A binder for this site has to cover greasy patches on a helical surface while also satisfying the charged side chains that lie among them. The target is a YlbF family regulator from Bellilinea caldifistulae, and the site mixes leucines, isoleucines and tyrosines with glutamates and arginines. Burying hydrocarbon is generally favorable, but taking water away from a charge is costly unless a partner replaces it.

Target sequence: MDNPILQNDTPQTNVNFLSEALQNLIDHLTHSEAFIRFRNAEQALMNDSTALDLLNQLARLQQTLKTQQRNNQPTEETLGHLRQLQLQVAEHPLIQDYEYSRETYIALIRQVNQQISQLIRLDFAALTRR

Starting antibody Fv: VH: EVQLVQSGGDLVQPGGSLRLSCAVSGFTISKARMTWVRQAPGRGLEWVSLIRIKGQTAYADSVKGRFTISRDNSKNTLYLQMNSLRVEDTAVYYCARSVVLGMIRFTLLYWGQGTLVTVSS VL: DIQMTQSPSALSASVGDRVTITCQASQDIGDELNWYQQKPGKAPKLLIYDADSLETGVPSRFSGGGSGTDFTFTISSLQPEDIATYYCHQGFSVPHTFGQGTKVELK

Predicted structure:
């Protein structure tokens, strides 16, 4: 014997069910190997003072260069230091690990978005364009 | 000071193989992220492959299983091994090095001069 | 793969004209969008990275903007040496795809 009450969903009940399903998806994503590797790489980078010093120096030199260009000031010395620093940052093991883990996580998120779009026949990227 | 000098382009038949070389100077290839980009005659740029410092690779779907990116650290040289070549692989092939521009973003800044690969009967 | 669609595919303009090229990504790429210039027989040259950051040595008449999926590239006053093909490129996710290019010619 069917239970008619269980078959008569309200609009508010449907929203609550969708919210629970989304939370379950998020829970699976945040427990995935790709997400955990990305979080660990991010944490390792954020806890390394040498890598952070390199990134802070890079950011400061880039801002200095922009200011010099805006004010028509000489840029050659700043550019020389910036190029050397850019090479050091690119070689850093923690920055390499961060970039690779980020890419694998983004690939997972793209795969999930593609599967959702296929299942509901709707392109989420097209709907969120500005 | 940074230089990428390419070689190994040739005319080959469909189904053939060819290895492209990109000899680098001004940096150590084992410490660099390297990329191959190609351009068919009269056409746009197409990303082909990359290799990271730790050896992780990625490939365009159009070349997966046929092309292999590699490097020889003792020769400071990047390679692209191209097998089972098709007419649509005809292109100028560029090697390029990424540098970090901005915060933690690898952007293709240094490029080789390009080498032509022609695949035709 | 993330599709990058440029408009227009070609344009003709006079010296001194303002030129605008658009690039649309098939998904949100934040600001990880680069612009390259390529002259015949030459390798591409980076002009703009991270959507709006001008590479060193690039003239200030070049600029970029946008984020997410919609990006613009502008030459404020076209010069004869700016005759080239321009490509957008996303660095967000492999494969790091290029737009199909926009050929800029003198009228």
């Amino acid at each position: 014997m069917d239970n008619p009450i269980l078959q008569n969903d309200t609009p508010q009940t449907n929203v609550n069910f969708l919210s629970e399903a989304l939370q379950n998806l998020i829970d699976h994503l945040t427990h995935s190997e790709a997400f955990i590797r990305f979080r660990n790489a991010e944490q390792a980078l954020m806890n390394d003072s040498t890598a952070l010093d390199l990134l802070n120096q890079l950011a400061r030199l880039q801002q200095t260069l922009k200011t010099q260009q805006r004010n028509n000031q000489p840029t050659e010395e700043t550019l020389g230091h910036l190029r050397q620093l850019q090479l050091q940052v690119a070689e850093h093991p923690l920055i390499q690990d961060y970039e690779y883990s980020r890419e694998t996580y983004i690939a997972l998120i793209r795969q999930v978005n593609q599967q959702i779009s296929q299942l509901i026949r709707l392109d989420f990227a097209a709907l969120t364009r500005r | 000071e940074v230089q990428l000098v390419q070689s190994g382009g040739d005319l080959v038949q469909p189904g053939g193989s060819l290895r492209l070389s990109c000899a680098v100077s001004g940096f150590t290839i084992s410490k660099a992220r390297m990329t191959w980009v190609r351009q068919a005659p009269g056409r746009g740029l197409e990303w082909v492959s990359l290799i990271r410092i730790k050896g992780q690779t990625a490939y365009a779907d159009s070349v997966k299983g046929r092309f292999t990116i590699s490097r020889d650290n003792s020769k400071n040289t990047l390679y692209l091994q191209m097998n089972s070549l098709r007419v649509e692989d005809t292109a100028v092939y560029y090697c390029a090095r990424s540098v970090v521009l901005g915060m933690i973003r690898f952007t293709l800044l240094y490029w080789g001069q390009g080498t032509l690969v022609t695949v035709s009967s | 793969d993330i599709q990058m669609t440029q408009s227009p595919s070609a344009l003709s303009a006079s010296v001194g004209d303002r030129v605008t090229i658009t690039c649309q990504a098939s998904q949100d790429i934040g600001d990880e969008l680069n612009w390259y210039q390529q002259k015949p027989g030459k390798a591409p040259k980076l002009l703009i990275y991270d959507a709006d950051s001008l590479e060193t040595g690039v003239p200030s008449r070049f600029s970029g903007g946008g984020s997410g999926t919609d990006f613009t590239f502008t030459i404020s006053s076209l010069q004869p040496e700016d005759i080239a093909t321009y490509y957008c490129h996303q660095g967000f996710s492999v494969p790091h795809t290029f737009g199909q290019g926009t050929k800029v010619e003198l009228k």

Every structure and binding outcome here comes from computation, and none has been measured. Binder residues are marked heavy or light, and numbering runs sequentially along each chain instead of following an antibody scheme. Each mutant is made from, and compared with, the baseline, meaning the best design so far.

What does light S93P, in CDR-L3, do to computed binding?

Prediction: The swap is tolerated, ranking about the same, and the baseline stays. Light Ser93 lies against target Arg110 and hydrogen-bonds to it. Proline gives up that bond, and light Gln27 loses its own bond to Arg110, but the ring rests against target Glu103, Ile106 and Arg110. The added packing may offset the lost polar contacts.

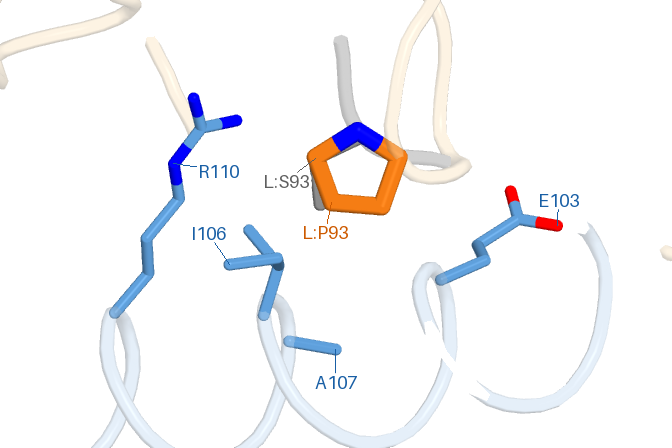
Light S93P is shown with the old side chain in gray, the new one in orange, and target Glu103, Ile106, Ala107 and Arg110 in blue. The close-ups each come from a single predicted structure, whose polar contacts are dashed; the text counts only contacts that most of the models share.

How does an arginine at the same position, light S93R, fare?

Prediction: It ranks far lower and is dropped. The complex cannot be modelled reliably, so the new contacts are unknown. A long, positive side chain replaces a serine that touches target Arg110, making repulsion or crowding a plausible cause. Both would fit the tolerance of compact, neutral proline.

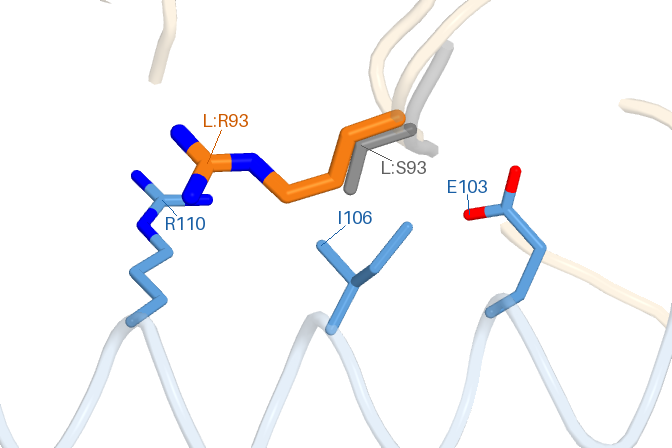
Light S93R is drawn with target Glu103, Ile106 and Arg110.

Heavy K31R exchanges one positive side chain for another in CDR-H1. What follows?

Prediction: Computed binding is essentially unchanged, and lysine stays. Heavy Lys31 already leans on target Glu91, and arginine keeps that contact while adding a salt bridge. An ion pair must pay for the water it displaces, which may explain why this one brings no clear gain.

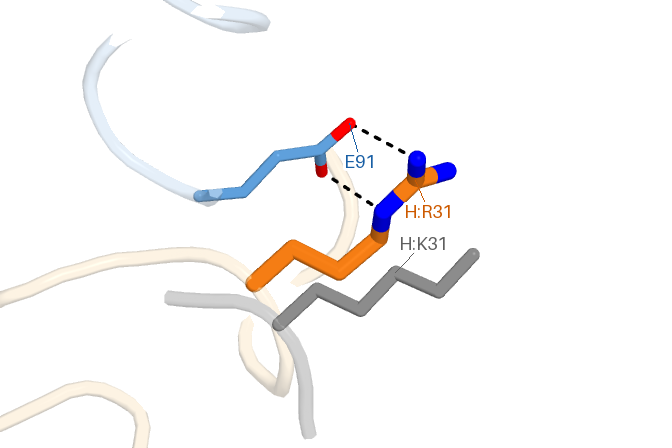
Heavy K31R appears beside target Glu91.

What is the effect of heavy M103Q, in CDR-H3?

Prediction: It is tolerated, with no change of baseline. Neither the nonpolar methionine nor the polar glutamine stays in touch with the target, which fits the indifference. Elsewhere, the backbone of heavy Leu101 and light Tyr49 each gain a hydrogen bond to target Gln62, without noticeably moving the rank.

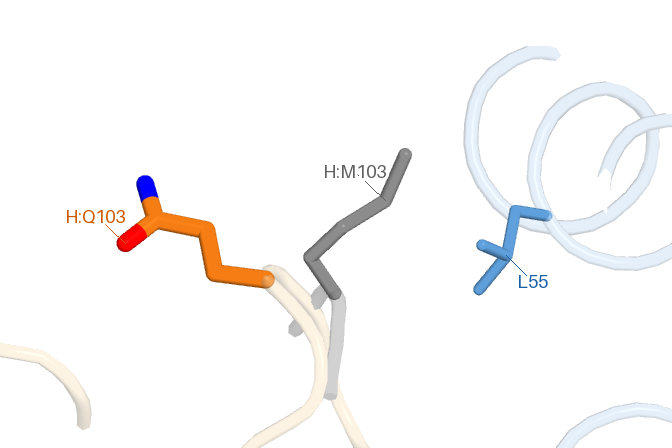
Heavy M103Q is shown with target Leu55.

How does the double CDR-H3 mutant heavy F106S/L109Y compare?

Prediction: It is predicted to bind far worse, and neither swap is kept. In the baseline, heavy Phe106 nestles among target Ala90, Ile95, Gln96 and Glu99, while heavy Leu109 touches target Arg83. The mutant yields no trustworthy arrangement. A small, polar serine would probably leave the ring's patch uncovered, but the bulkier tyrosine could also be responsible.

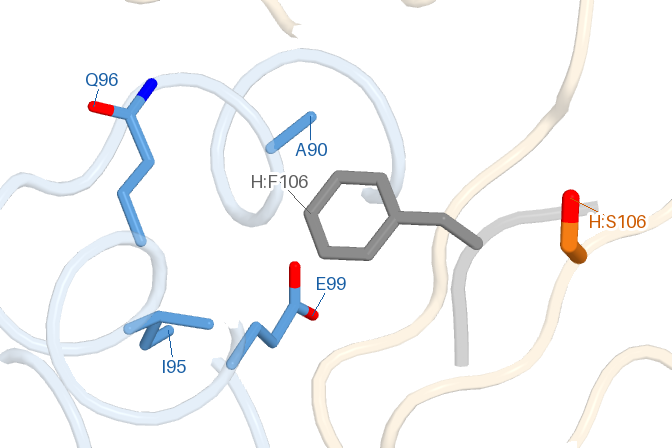
Heavy F106S is shown among target Ala90, Ile95, Gln96 and Glu99.

What happens with heavy R33S/Q56E, spanning CDR-H1 and CDR-H2?

Prediction: Computed binding goes down sharply, and the pair is discarded. In the baseline, heavy Arg33 forms a salt bridge with target Glu99 and heavy Gln56 rests on target Tyr100; the mutant has no dependable model. Removing a positive charge and adding a negative one plausibly suits this acidic stretch poorly, though the two effects cannot be separated.

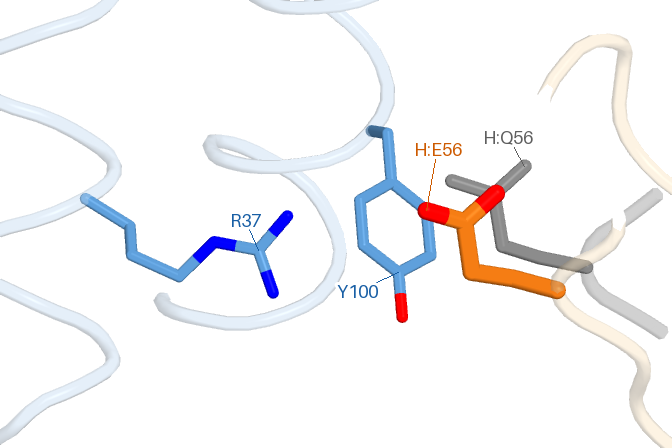
Heavy Q56E is drawn with target Arg37 and Tyr100.

Where does heavy G102R, in CDR-H3, rank?

Prediction: It ranks lower, so glycine remains. Heavy Gly102 just grazes target Leu58 and Gln62, and the arginine grazes only Gln62, although the heavy Leu101 backbone gains a hydrogen bond to that glutamine. These contacts do not explain the drop. The loop may prefer glycine's flexibility, or the added charge may be unwelcome near target Lys66.

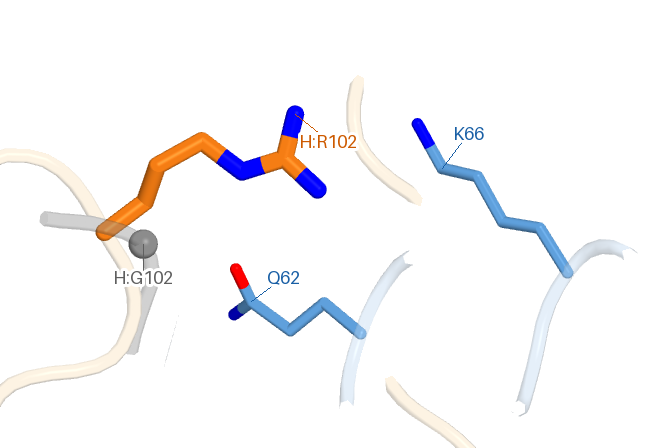
Heavy G102R appears with target Gln62 and Lys66.

Heavy I29V shortens a CDR-H1 side chain by one carbon. What is the result?

Prediction: The swap is predicted to be advantageous, and this mutant becomes the baseline. Neither isoleucine nor valine makes lasting contact with the target, and the only new contact is between heavy Lys54 and target Gln96. An indirect effect on how the loops settle is possible, but the contacts leave the cause uncertain.

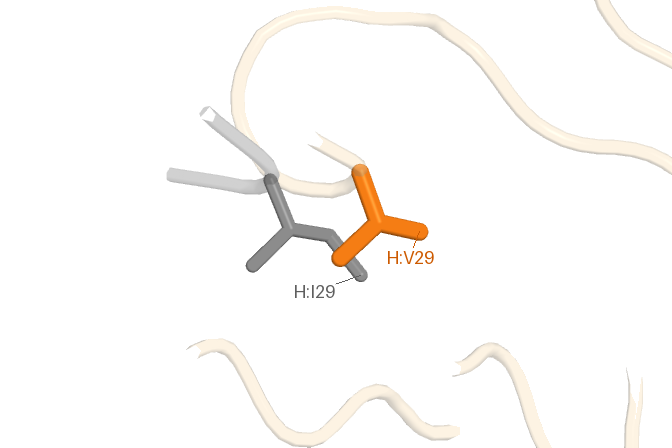
Heavy I29V is shown with no target residue near enough to draw.

With heavy Val29 in place, what does heavy R52Y do in CDR-H2?

Prediction: Computed binding goes down, and arginine is retained. Heavy Arg52 forms salt bridges with target Glu99 and Glu103 and lies along target Tyr100. Tyrosine touches the same residues and hydrogen-bonds to Glu103, as light His96 now does too. Neutral contacts appear to be an incomplete substitute for a positive charge beside these carboxylates.

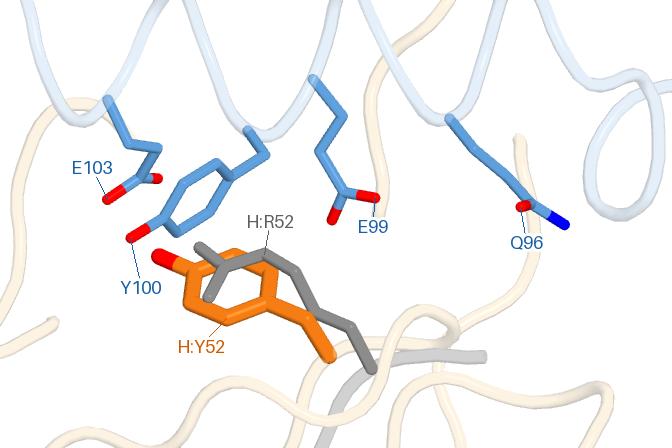
Heavy R52Y is drawn with target Gln96, Glu99, Tyr100 and Glu103.

How does the neighboring swap, heavy I53F, turn out?

Prediction: The mutant is predicted to bind better and becomes the baseline. Heavy Ile53 touches target Ala90, Glu91 and Gln96, whereas phenylalanine touches only Gln96, and heavy Lys54 loses its contact with that residue. The gains lie elsewhere: the heavy Lys31 backbone hydrogen-bonds to target Gln96, heavy Val2 meets target Leu87, and heavy Arg97 hydrogen-bonds to that leucine's backbone. The benefit may therefore come from a reseating of the heavy chain more than from the ring itself.

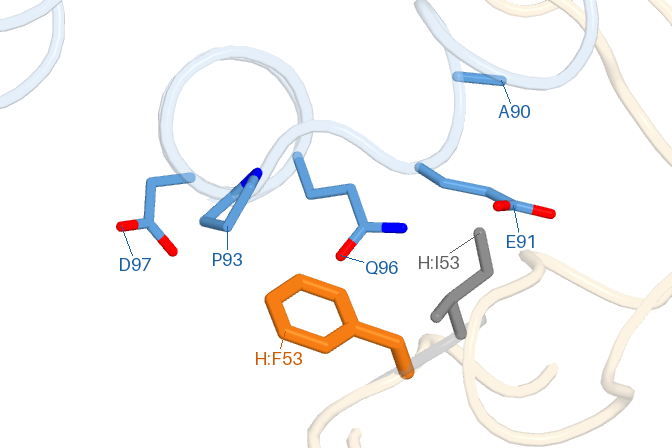
Heavy I53F is shown with target Ala90, Glu91, Pro93, Gln96 and Asp97.

What if that ring becomes an aliphatic side chain, in heavy F53L?

Prediction: The rank is about level, and phenylalanine stays in the baseline. Leucine keeps the contact with target Gln96, adds a backbone hydrogen bond to it and reaches target Pro93, while heavy Ile104 loses touch with target Leu45. Aromatic character seems unnecessary here.

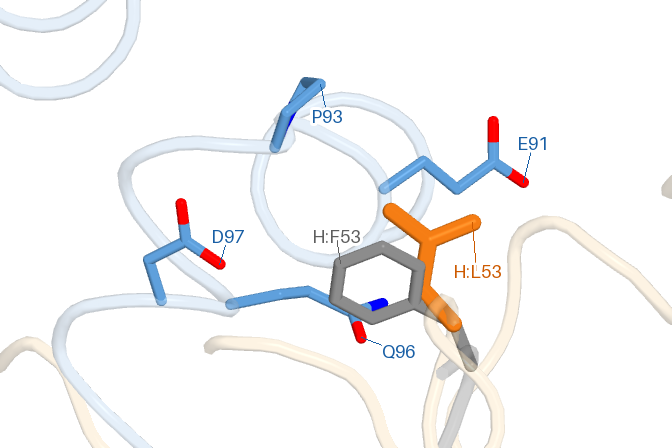
Heavy F53L appears with target Glu91, Pro93, Gln96 and Asp97.

What comes of light V94P, in CDR-L3?

Prediction: It is tolerated but not carried forward. Light Val94 sits against target Glu103 and hydrogen-bonds to it through the backbone. Proline, which has no amide hydrogen, keeps the packing and loses the bond. Heavy Leu109 gains a contact with target Arg83, which may compensate.

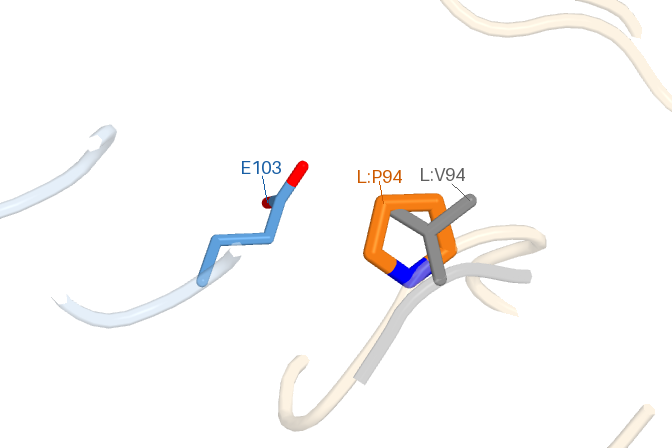
Light V94P is drawn beside target Glu103.

How does the design respond to heavy R97A, at the start of CDR-H3?

Prediction: The swap is predicted to be severely damaging and is rejected. In the baseline, heavy Arg97 lies against target Leu87, hydrogen-bonds to its backbone and forms a salt bridge with target Glu91. The mutant cannot be placed with confidence. A methyl group offers neither the reach nor the charge for those bonds, which likely explains the loss, though loop shape could also suffer.

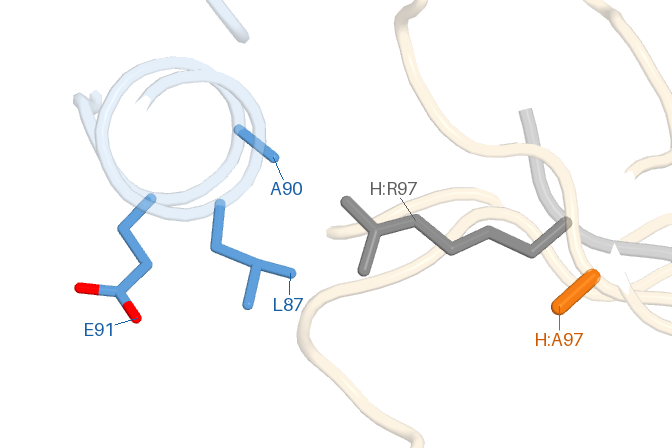
Heavy R97A is shown with target Leu87, Ala90 and Glu91.

What does methionine do in CDR-H2, as heavy R52M?

Prediction: The mutant ranks far lower, leaving the baseline as it is. Heavy Arg52 here contacts target Glu99 and Tyr100, with a salt bridge to the glutamate, and no reliable complex emerges with methionine. That side chain is long and flexible but uncharged and poor at hydrogen bonding. Together with the tyrosine result, this suggests that the position needs charge and polar bonding beyond mere bulk.

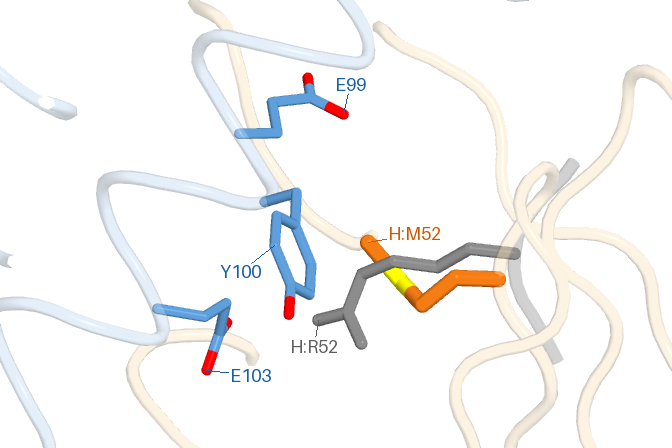
Heavy R52M appears with target Glu99, Tyr100 and Glu103.

What is the outcome of changing both chains, with heavy F53G/light V94S?

Prediction: Computed binding goes up, and both swaps enter the baseline. Light Ser94 keeps valine's backbone hydrogen bond to target Glu103 and replaces its packing with a side-chain hydrogen bond, a natural role for a hydroxyl beside a carboxylate. Heavy Gly53 only skims target Gln96, where the ring rests in the previous baseline, but heavy Lys54 now settles against target Pro93 and Asp97. Heavy Ile104 loses its contact with target Leu45. Either the new bond or a freer CDR-H2 could account for the gain, since neither swap is tested alone.

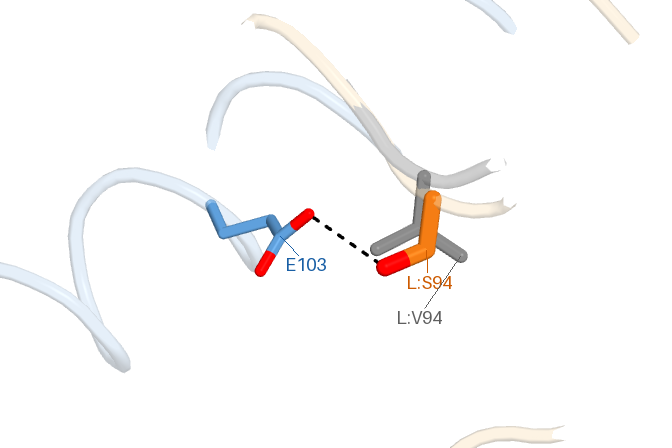
Light V94S is shown next to target Glu103.

How does heavy G53H compare with this baseline?

Prediction: It ranks about the same, so glycine is kept. Histidine lies against target Gln96 and hydrogen-bonds to it through both side chain and backbone, while heavy Lys54 gives up its packing with target Pro93 and Asp97. The neighboring positions seem to trade contacts, with little net effect.

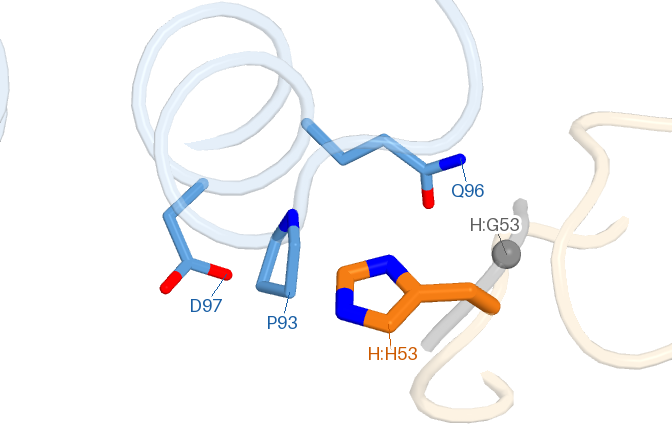
Heavy G53H is drawn with target Pro93, Gln96 and Asp97.

Heavy V100I adds one carbon in CDR-H3. What does it change?

Prediction: Computed binding holds steady, and valine remains. Both side chains rest on target Val89 and Ala90. The extra carbon finds no new partner, so valine seems sufficient for this nonpolar patch.

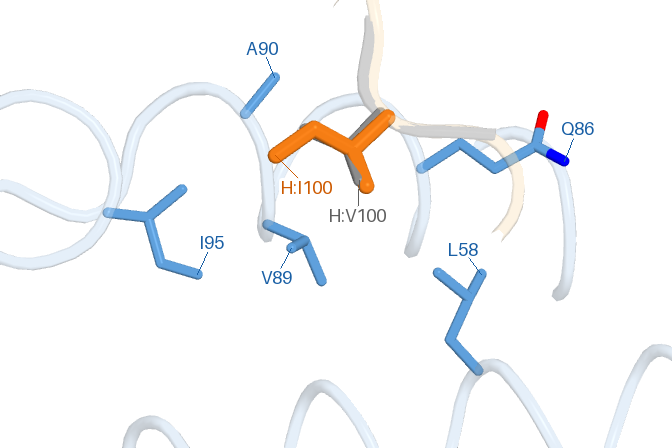
Heavy V100I appears with target Leu58, Gln86, Val89, Ala90 and Ile95.

The best design overall carries heavy I29V/I53G and light V94S. It is predicted to bind far better than the starting Fv, and its interface is modelled with confidence.

Final design: VH: EVQLVQSGGDLVQPGGSLRLSCAVSGFTVSKARMTWVRQAPGRGLEWVSLIRGKGQTAYADSVKGRFTISRDNSKNTLYLQMNSLRVEDTAVYYCARSVVLGMIRFTLLYWGQGTLVTVSS VL: DIQMTQSPSALSASVGDRVTITCQASQDIGDELNWYQQKPGKAPKLLIYDADSLETGVPSRFSGGGSGTDFTFTISSLQPEDIATYYCHQGFSSPHTFGQGTKVELK

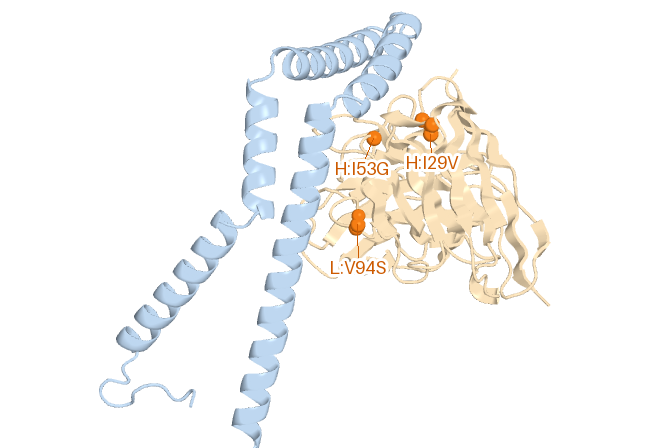
The whole final complex is shown with the target in pale blue, the binder in pale orange and the side chains that differ from the start as orange spheres.

For this target, the predictions favor positive side chains facing the acidic residues. Heavy Arg52 pairs with target Glu99 and Glu103, and heavy Arg97 engages target Glu91 and the Leu87 backbone; single swaps support both. Heavy Arg33 also pairs with target Glu99, though it is changed only in a double mutant, and the untested heavy Lys54 pairs with target Asp97. Where the target is basic, the modelled charges reverse, with light Glu32 meeting target Arg102 and light Glu55 meeting target Arg83.

The models also keep nonpolar CDR-H3 side chains over the greasy patches: valine or isoleucine at heavy 100 on target Val89 and Ala90, heavy Ile104 on target Leu55 and Tyr98, and heavy Phe106 on target Ala90 and Ile95. In CDR-L3, the predictions favor a compact, neutral residue at light 93. Serine at light 94, bonded to target Glu103, is favored in combination with glycine or histidine at heavy 53, a position that accepts varied side chains. Valine ranks above isoleucine at heavy 29 despite making no steady contact.

The predictions argue against neutralizing heavy Arg52 or Arg97, placing arginine at light 93 or heavy 102, and making the paired heavy swaps F106S/L109Y or R33S/Q56E. They favor preserving the existing charge pairs and nonpolar cover, since an added contact alone often leaves computed binding where it is.